Designing a helical minibinder for a phytase-like domain protein

The target is a phytase-like domain-containing protein from Planctomycetaceae, possibly just one domain of it. The site is a patch of strands and loops with a short helical stretch, mixing charged, polar and nonpolar side chains.

Target sequence: MVKNRIGERRFLWLTVGIICGMCVSYFWPHEPAFAVATDRDGDRFAITTVPTKNGNAEGVFVLDFLTGRLQGAVLNSRTGKFTHAYFRNLAADFQVDPTAKPHYVIIPGDVNLPAQGRAQFAEGGLYVGEMSSGMVICYAFSFVFNNAPSAPQQLIPMDRFQFRQAQ

Starting binder: KDIIRAILRITLAIKLTILQRRAQVQQRKQQRLQQLQEQPVTEQTQQEEQQLEQQIQQDNQQTEQLDRQIDRTEILLEK

A model of the two together, with the target as the first chain:
């Protein structure tokens, strides 16, 4: 009973030390309020603009290649502030292996989709290709100048095609 | 140094896996929200819709925290 307490205490201290070391490494670096991580290779983020509607500012979209997060916003030309927030995680759409390094390409284009139910689409859309899956997906987003939802909207995948076999 | 980098790479892979799983769950919540919007409006459907919207907002906040953790981990790998 008592005889094993000394050995268990040393093992417990070693275990606690390892766990504390991992926790400190995990939480120790705090993010500065305005510092943003950038890919040292220059391949982590892509930024592009997309037409919305005639007479309005274009939407700005940023794709994080590491996470697959695509985020966008449109500048309101009357207030000078960003409105109409958009997001979608592309890694789920392309079913990217989280341990692999995906290779995305993003290009804007005019899609000019008709209204779909109550959705009024921006004139532009986003074509995203991912090289390991061999897939291209076209994304549309709804845009009504005078009706900006309070919550971010998801981008809408319109269609996809495979240009090569998945690796 | 090499052991530290290996631990960081494993940590990054785990966080990216969690991020992708959360995205899949959030997409299912969005689909359910869409299904509720197709049903006739009742007190039950409105309450479920509000709960789903609140959950989606919370998921977005948690995802942003996870994104920041991923950024910090990537910065440590570059040093």
């Amino acid at each position: 009973m008592v005889k094993n307490r000394i050995g268990e205490r040393r093992f417990l201290w070693l275990t606690v030390g390892i766990i504390c070391g991992m926790c400190v490494s995990y939480f120790w670096p705090h993010e500065p309020a305005f510092a943003v991580a950038t890919d040292r290779d220059g391949d982590r983020f892509a930024i592009t603009t997309v037409p919305t509607k005639n007479g309005n500012a274009e939407g700005v979209f940023v794709l994080d290649f590491l996470t697959g997060r695509l985020q966008g916003a449109v500048l309101n030309s009357r207030t000078g502030k960003f409105t109409h927030a958009y997001f979608r995680n592309l890694a789920a759409d392309f079913q990217v292996d989280p341990t692999a390094k995906p290779h995305y390409v993003i290009i804007p284009g005019d899609v000019n989709l008709p209204a779909q139910g109550r959705a009024q689409f921006a004139e532009g859309g986003l074509y995203v290709g991912e090289m390991s899956s061999g897939m291209v997906i076209c994304y549309a987003f709804s845009f009504v100048f005078n009706n900006a939802p309070s919550a971010p909207q998801q981008l809408i995948p319109m269609d996809r095609f495979q240009f090569r076999q998945a690796q | 140094k090499d052991i530290i980098r290996a631990i960081l790479r494993i940590t990054l892979a785990i966080k990216l896996t969690i991020l992708q799983r959360r995205a899949q769950v959030q997409q299912r919540k969005q689909q359910r929200l869409q299904q509720l919007q197709e049903q006739p409006v009742t007190e039950q459907t409105q309450q479920e819709e509000q709960q789903l919207e609140q959950q989606i907002q919370q998921d977005n906040q948690q995802t942003e925290q996870l994104d920041r953790q991923i950024d910090r981990t990537e910065i440590l790998l570059e040093k």

The binder has 79 residues, forming two helices joined by a loop, and starts without a reliable placement on the target. All structures and binding effects here come from computation rather than experiment. Each mutant is made from the running best and compared with it. Residues belong to the binder unless labelled as the target's.

Is predicted binding to the target diminished in the Q20E mutant?

Result: Yes, diminished. The substitution turns a neutral amide in the first helix into a negative carboxylate. Neither version settles convincingly on the target, so contacts cannot explain the loss. The starting design remains the running best.

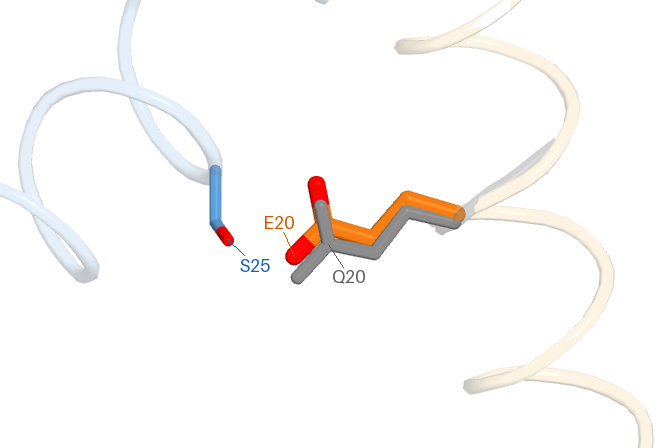
Q20E near target S25, with the old binder laid onto the new pose; in the close-ups, old side chains are gray, new ones orange and target residues blue. The close-ups each come from a single predicted structure, whose polar contacts are dashed; the text goes by what most predictions agree on, which may be fewer bonds.

What happens to predicted binding when the binder carries Q27N?

Result: Binding probably improves. The binder now takes a definite position, with N27 in the first helix hydrogen bonding to target D93 and Q154. Asparagine keeps the amide of glutamine on a shorter, less flexible arm, which may suit these polar partners. This mutant becomes the running best.

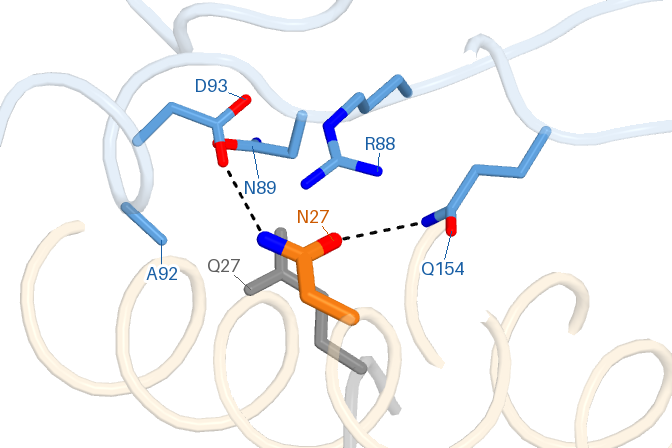
Q27N with target R88, N89, A92, D93 and Q154.

What is your call on D71W: keep, cut, or indifferent?

Result: Indifferent; predicted binding is about flat. D71, in the second helix, forms a salt bridge with target R44. Tryptophan instead hydrogen bonds to target D64 and lies against target D64 and L66. Elsewhere, E78 takes over the bridge to target R44, while Q37 loses a backbone hydrogen bond with target R118. Gains and losses seem to cancel, and D71 stays.

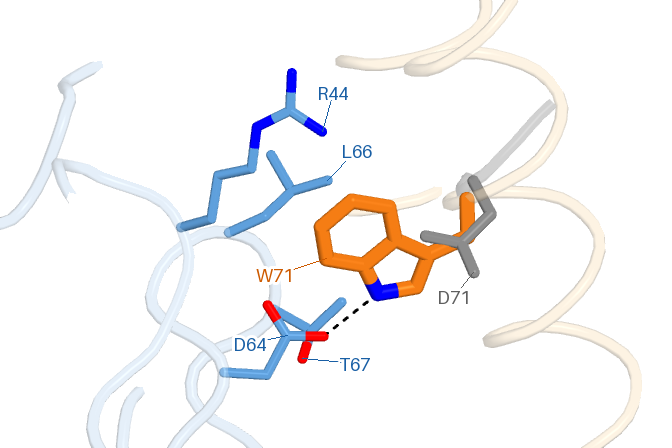
D71W with target R44, D64, L66 and T67.

What would you expect if L16E, V41R, E49H and E64R were applied together?

Result: Expect much weaker binding, with no dependable pose. In the running best, L16 in the first helix rests on target L66 and T67, and V41 in the loop grazes target R118. In the second helix, E49 and E64 form salt bridges with target R118 and R69, respectively. The mutant puts a charge on a nonpolar contact, removes both acids and brings arginines near target arginines. Any of these could hurt, and the set is discarded.

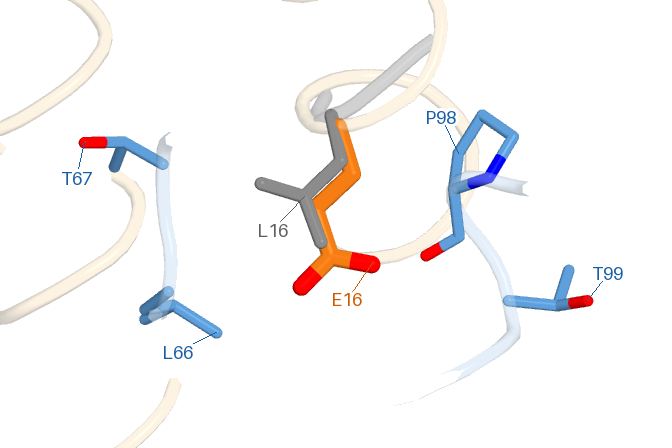
L16E with target L66, T67, P98 and T99, the mutant laid onto the earlier pose.

Is predicted binding diminished in the L19R mutant?

Result: Yes, greatly. L19, in the first helix, sits against target T67, and with arginine there the binder no longer docks reliably. A long, charged side chain probably fits poorly where a compact nonpolar one lay, and nearby target R69 may repel it. L19 is retained.

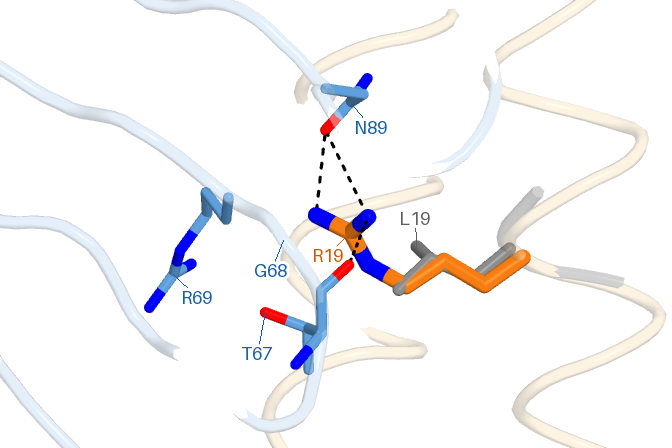
L19R with target T67, G68, R69 and N89.

What happens to predicted binding when the binder carries L16I, L19F, Q34S and D71E?

Result: Binding probably deteriorates sharply, and the pose becomes uncertain. The substitutions reshape L16, which meets target L66 and T67, and enlarge L19 beside target T67. They also shorten Q34, a first-helix residue brushing target I156, and lengthen the acid that pairs with target R44. Each keeps its broad chemical class, so shape may matter here, though no single substitution can be blamed. None is carried forward.

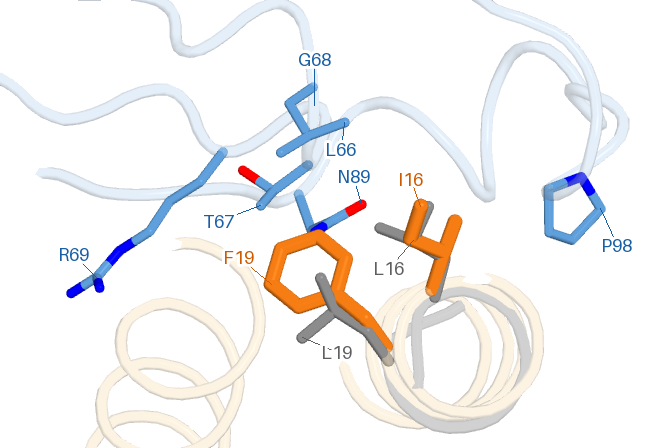
L16I and L19F with target L66, T67, R69, N89 and P98, the mutant laid onto the earlier pose.

Would you keep, cut, or be indifferent to the combination A23S, E38D, Q39K and D71E?

Result: Cut; predicted binding worsens greatly, leaving no trustworthy pose. A23, in the first helix, nestles against target N89, where even an added hydroxyl might be awkward. E38, at that helix's end, only skims target Q116, and Q39 in the loop skims target R118, which lysine could repel. D71E may shift the bridge to target R44, but since tryptophan is tolerated there, losing that bridge is a doubtful explanation on its own.

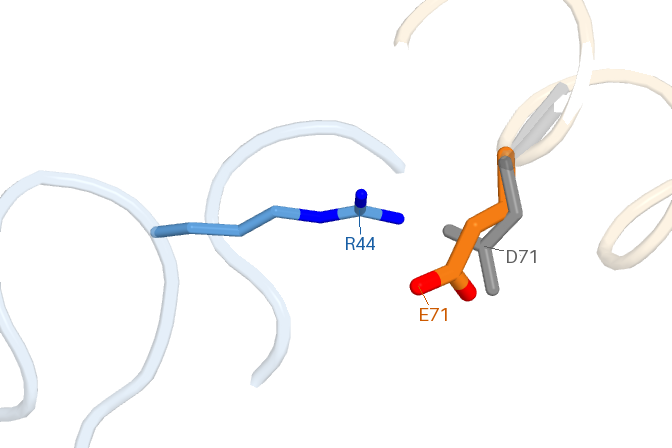
D71E with target R44, the mutant laid onto the earlier pose.

What would you expect if D67Q were applied to the binder?

Result: Expect roughly unchanged binding. D67, in the second helix, lies against target R69 and forms a salt bridge with it. Glutamine gives that up, but hydrogen bonds to target D64 and T67 and leans on the latter. The new contacts appear to compensate, suggesting that a negative charge is dispensable here. The running best is unchanged.

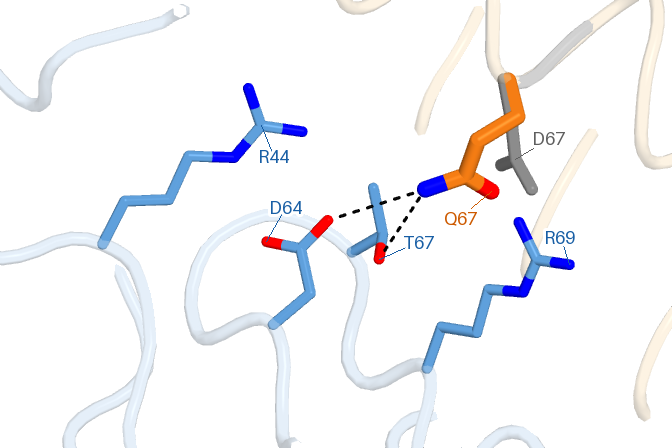
D67Q with target R44, D64, T67 and R69, the old binder laid onto the new pose.

Is predicted binding diminished in the N60V mutant?

Result: No, it is about level. Asparagine and valine at this second-helix position both rest against target F87. Valine is more hydrophobic but similar in size and reaches no new partner, which may be why it adds nothing. It is not adopted.

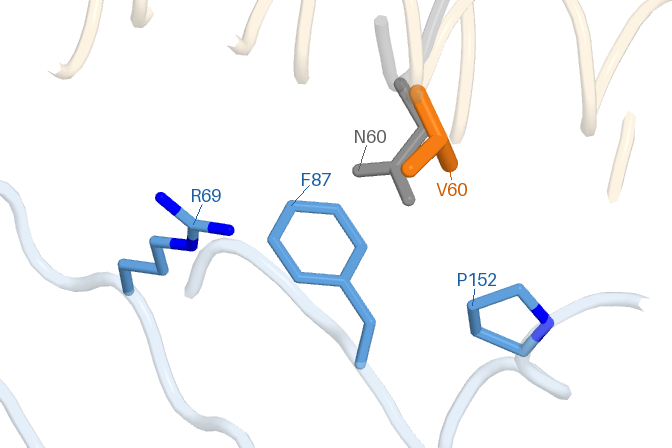
N60V with target R69, F87 and P152.

What happens to predicted binding when the binder carries I56V?

Result: Binding probably stays level. I56, a turn earlier in the second helix, makes only glancing contact with target F87, as does valine. Trimming one carbon from so light a contact apparently costs little. I56 stays.

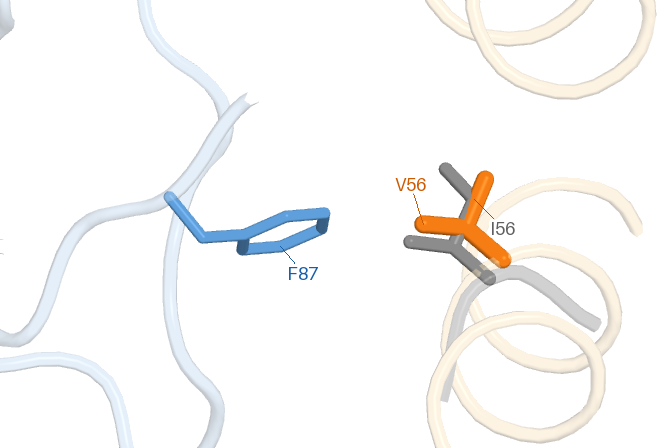
I56V with target F87.

What is your call on D67Y: keep, cut, or indifferent?

Result: Keep; predicted binding improves greatly. Tyrosine gives up the aspartate's salt bridge but stays against target R69, adds packing with target T67 and hydrogen bonds to target N89. An aromatic ring offers a broad face to arginine and threonine, while the hydroxyl can reach a polar partner. That pairing plausibly explains why tyrosine gains where glutamine only breaks even. This mutant is the new running best.

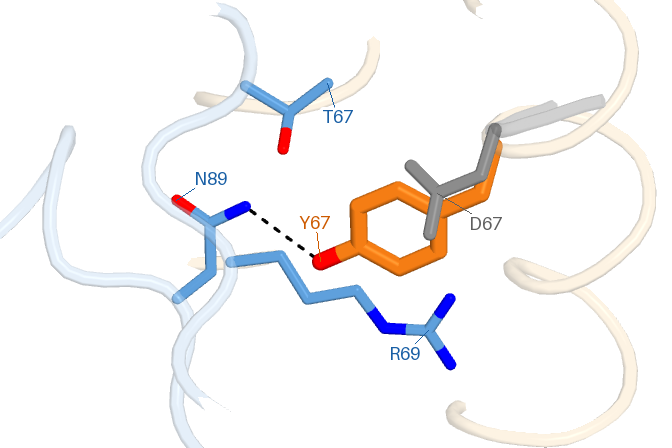
D67Y with target T67, R69 and N89.

What would you expect from L16H, Q20N, A23R and I70L together?

Result: Expect far weaker binding and no settled pose. In the running best, Q20 hydrogen bonds to the backbone of target A91 and V96 and lies against target A91 and A92; asparagine may be too short to do so. Arginine could crowd target N89 where A23 fits. L16 and the second helix's I70 both cover target L66 and T67, and their replacements alter polarity or shape. The effects cannot be separated, and all four are dropped.

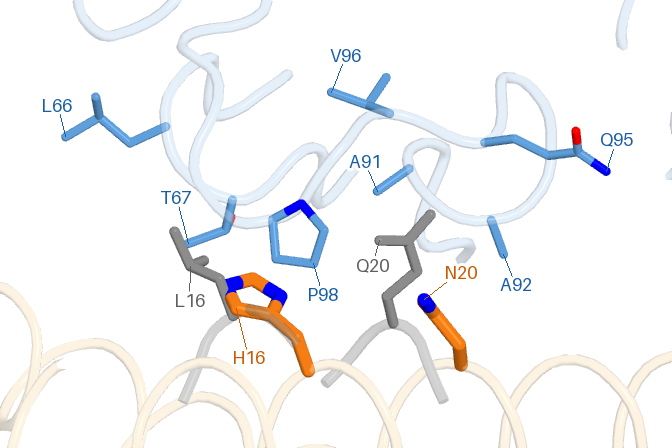
Q20N and L16H with target L66, T67, A91, A92, V96 and P98.

Is predicted binding diminished in the mutant carrying L12Y, L19F, Q24I and E49S?

Result: Yes, severely, and the binder's placement becomes unclear. L12 and Q24, in the first helix, lightly touch target L66 and A92, respectively. L19F again puts a ring beside target T67, and E49S removes the charge that pairs with target R118. Crowding and the lost salt bridge are both plausible causes, but neither is tested alone. The running best stands.

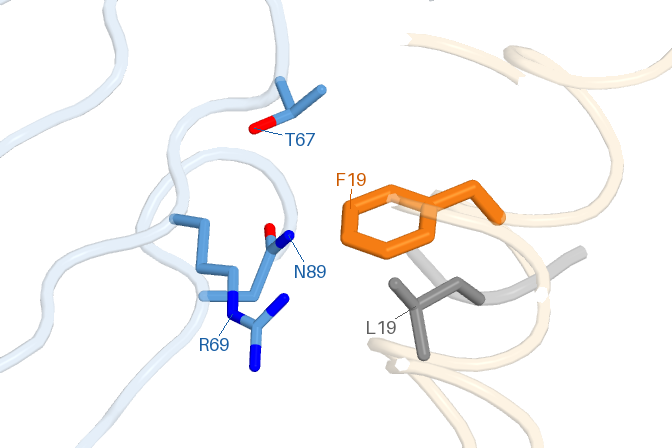
L19F with target T67, R69 and N89.

What happens to predicted binding when the binder carries K1D, Q57I, N60F and T63D?

Result: Binding probably improves. In the second helix, Q57 only brushes target A151 and P152, whereas I57 packs against target A151. F60 keeps the contact with target F87 and extends to target P152. Elsewhere, I56 settles onto target F87 as Q26 leaves it. Position 1, at the binder's tip, and position 63, in the second helix, make no lasting contact before or after. Fuller coverage of a nonpolar patch is a reasonable explanation, though no one substitution can take the credit. All four enter the running best.

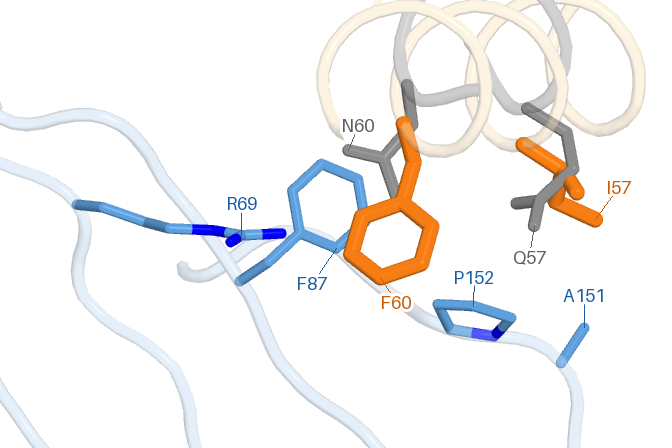
N60F and Q57I with target R69, F87, A151 and P152.

Would you keep, cut, or be indifferent to E64S?

Result: Indifferent; predicted binding is about flat. E64 forms a salt bridge with target R69, while serine has no steady partner. The bridge seems to add little, perhaps because Y67 also engages that arginine. E64 is left in place.

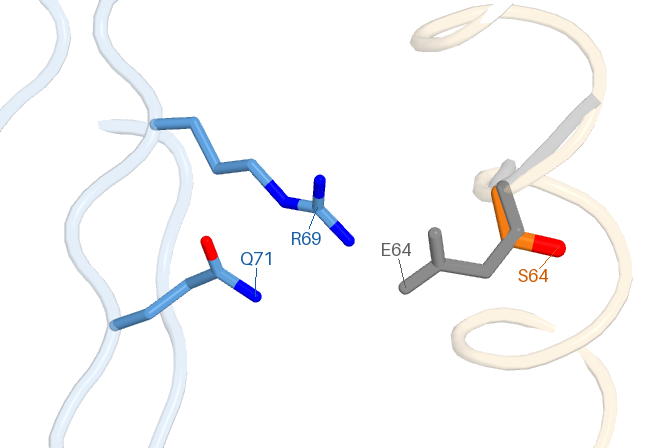
E64S with target R69 and Q71.

The best design overall carries K1D, Q27N, Q57I, N60F, T63D and D67Y. It is predicted to bind far better than the start, with a confidently modelled interface.

Final binder: DDIIRAILRITLAIKLTILQRRAQVQNRKQQRLQQLQEQPVTEQTQQEEQQLEQQIIQDFQQDEQLYRQIDRTEILLEK

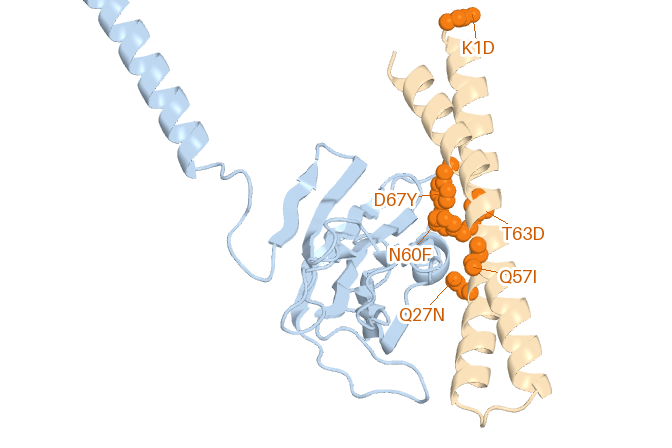
The final complex, with the target pale blue, the binder pale orange and side chains that differ from the start as orange spheres.

For this target, the predictions favor tyrosine at binder position 67, against target T67 and R69 and bonded to target N89, and asparagine at 27, finally bonded to target R88 and D93. These have the clearest support from single substitutions. The favored design also covers target L66 and T67 with aliphatic side chains at 12, 16, 19 and 70, keeps a small alanine at 23, and reaches the target backbone with glutamine at 20. Nonpolar I56, I57 and F60 cover target F87, A151 and P152, with the last two substitutions supported only as part of a group.

Acids at 49, 64 and 71 pair with target R118, R69 and R44, although the bridges from 64 and 71 can each be given up with little predicted cost. The predictions argue against arginine at 19 and, less firmly, glutamate at 20. They also discourage the combinations that reshape positions 16, 19 or 23, though the substitutions responsible within them remain uncertain.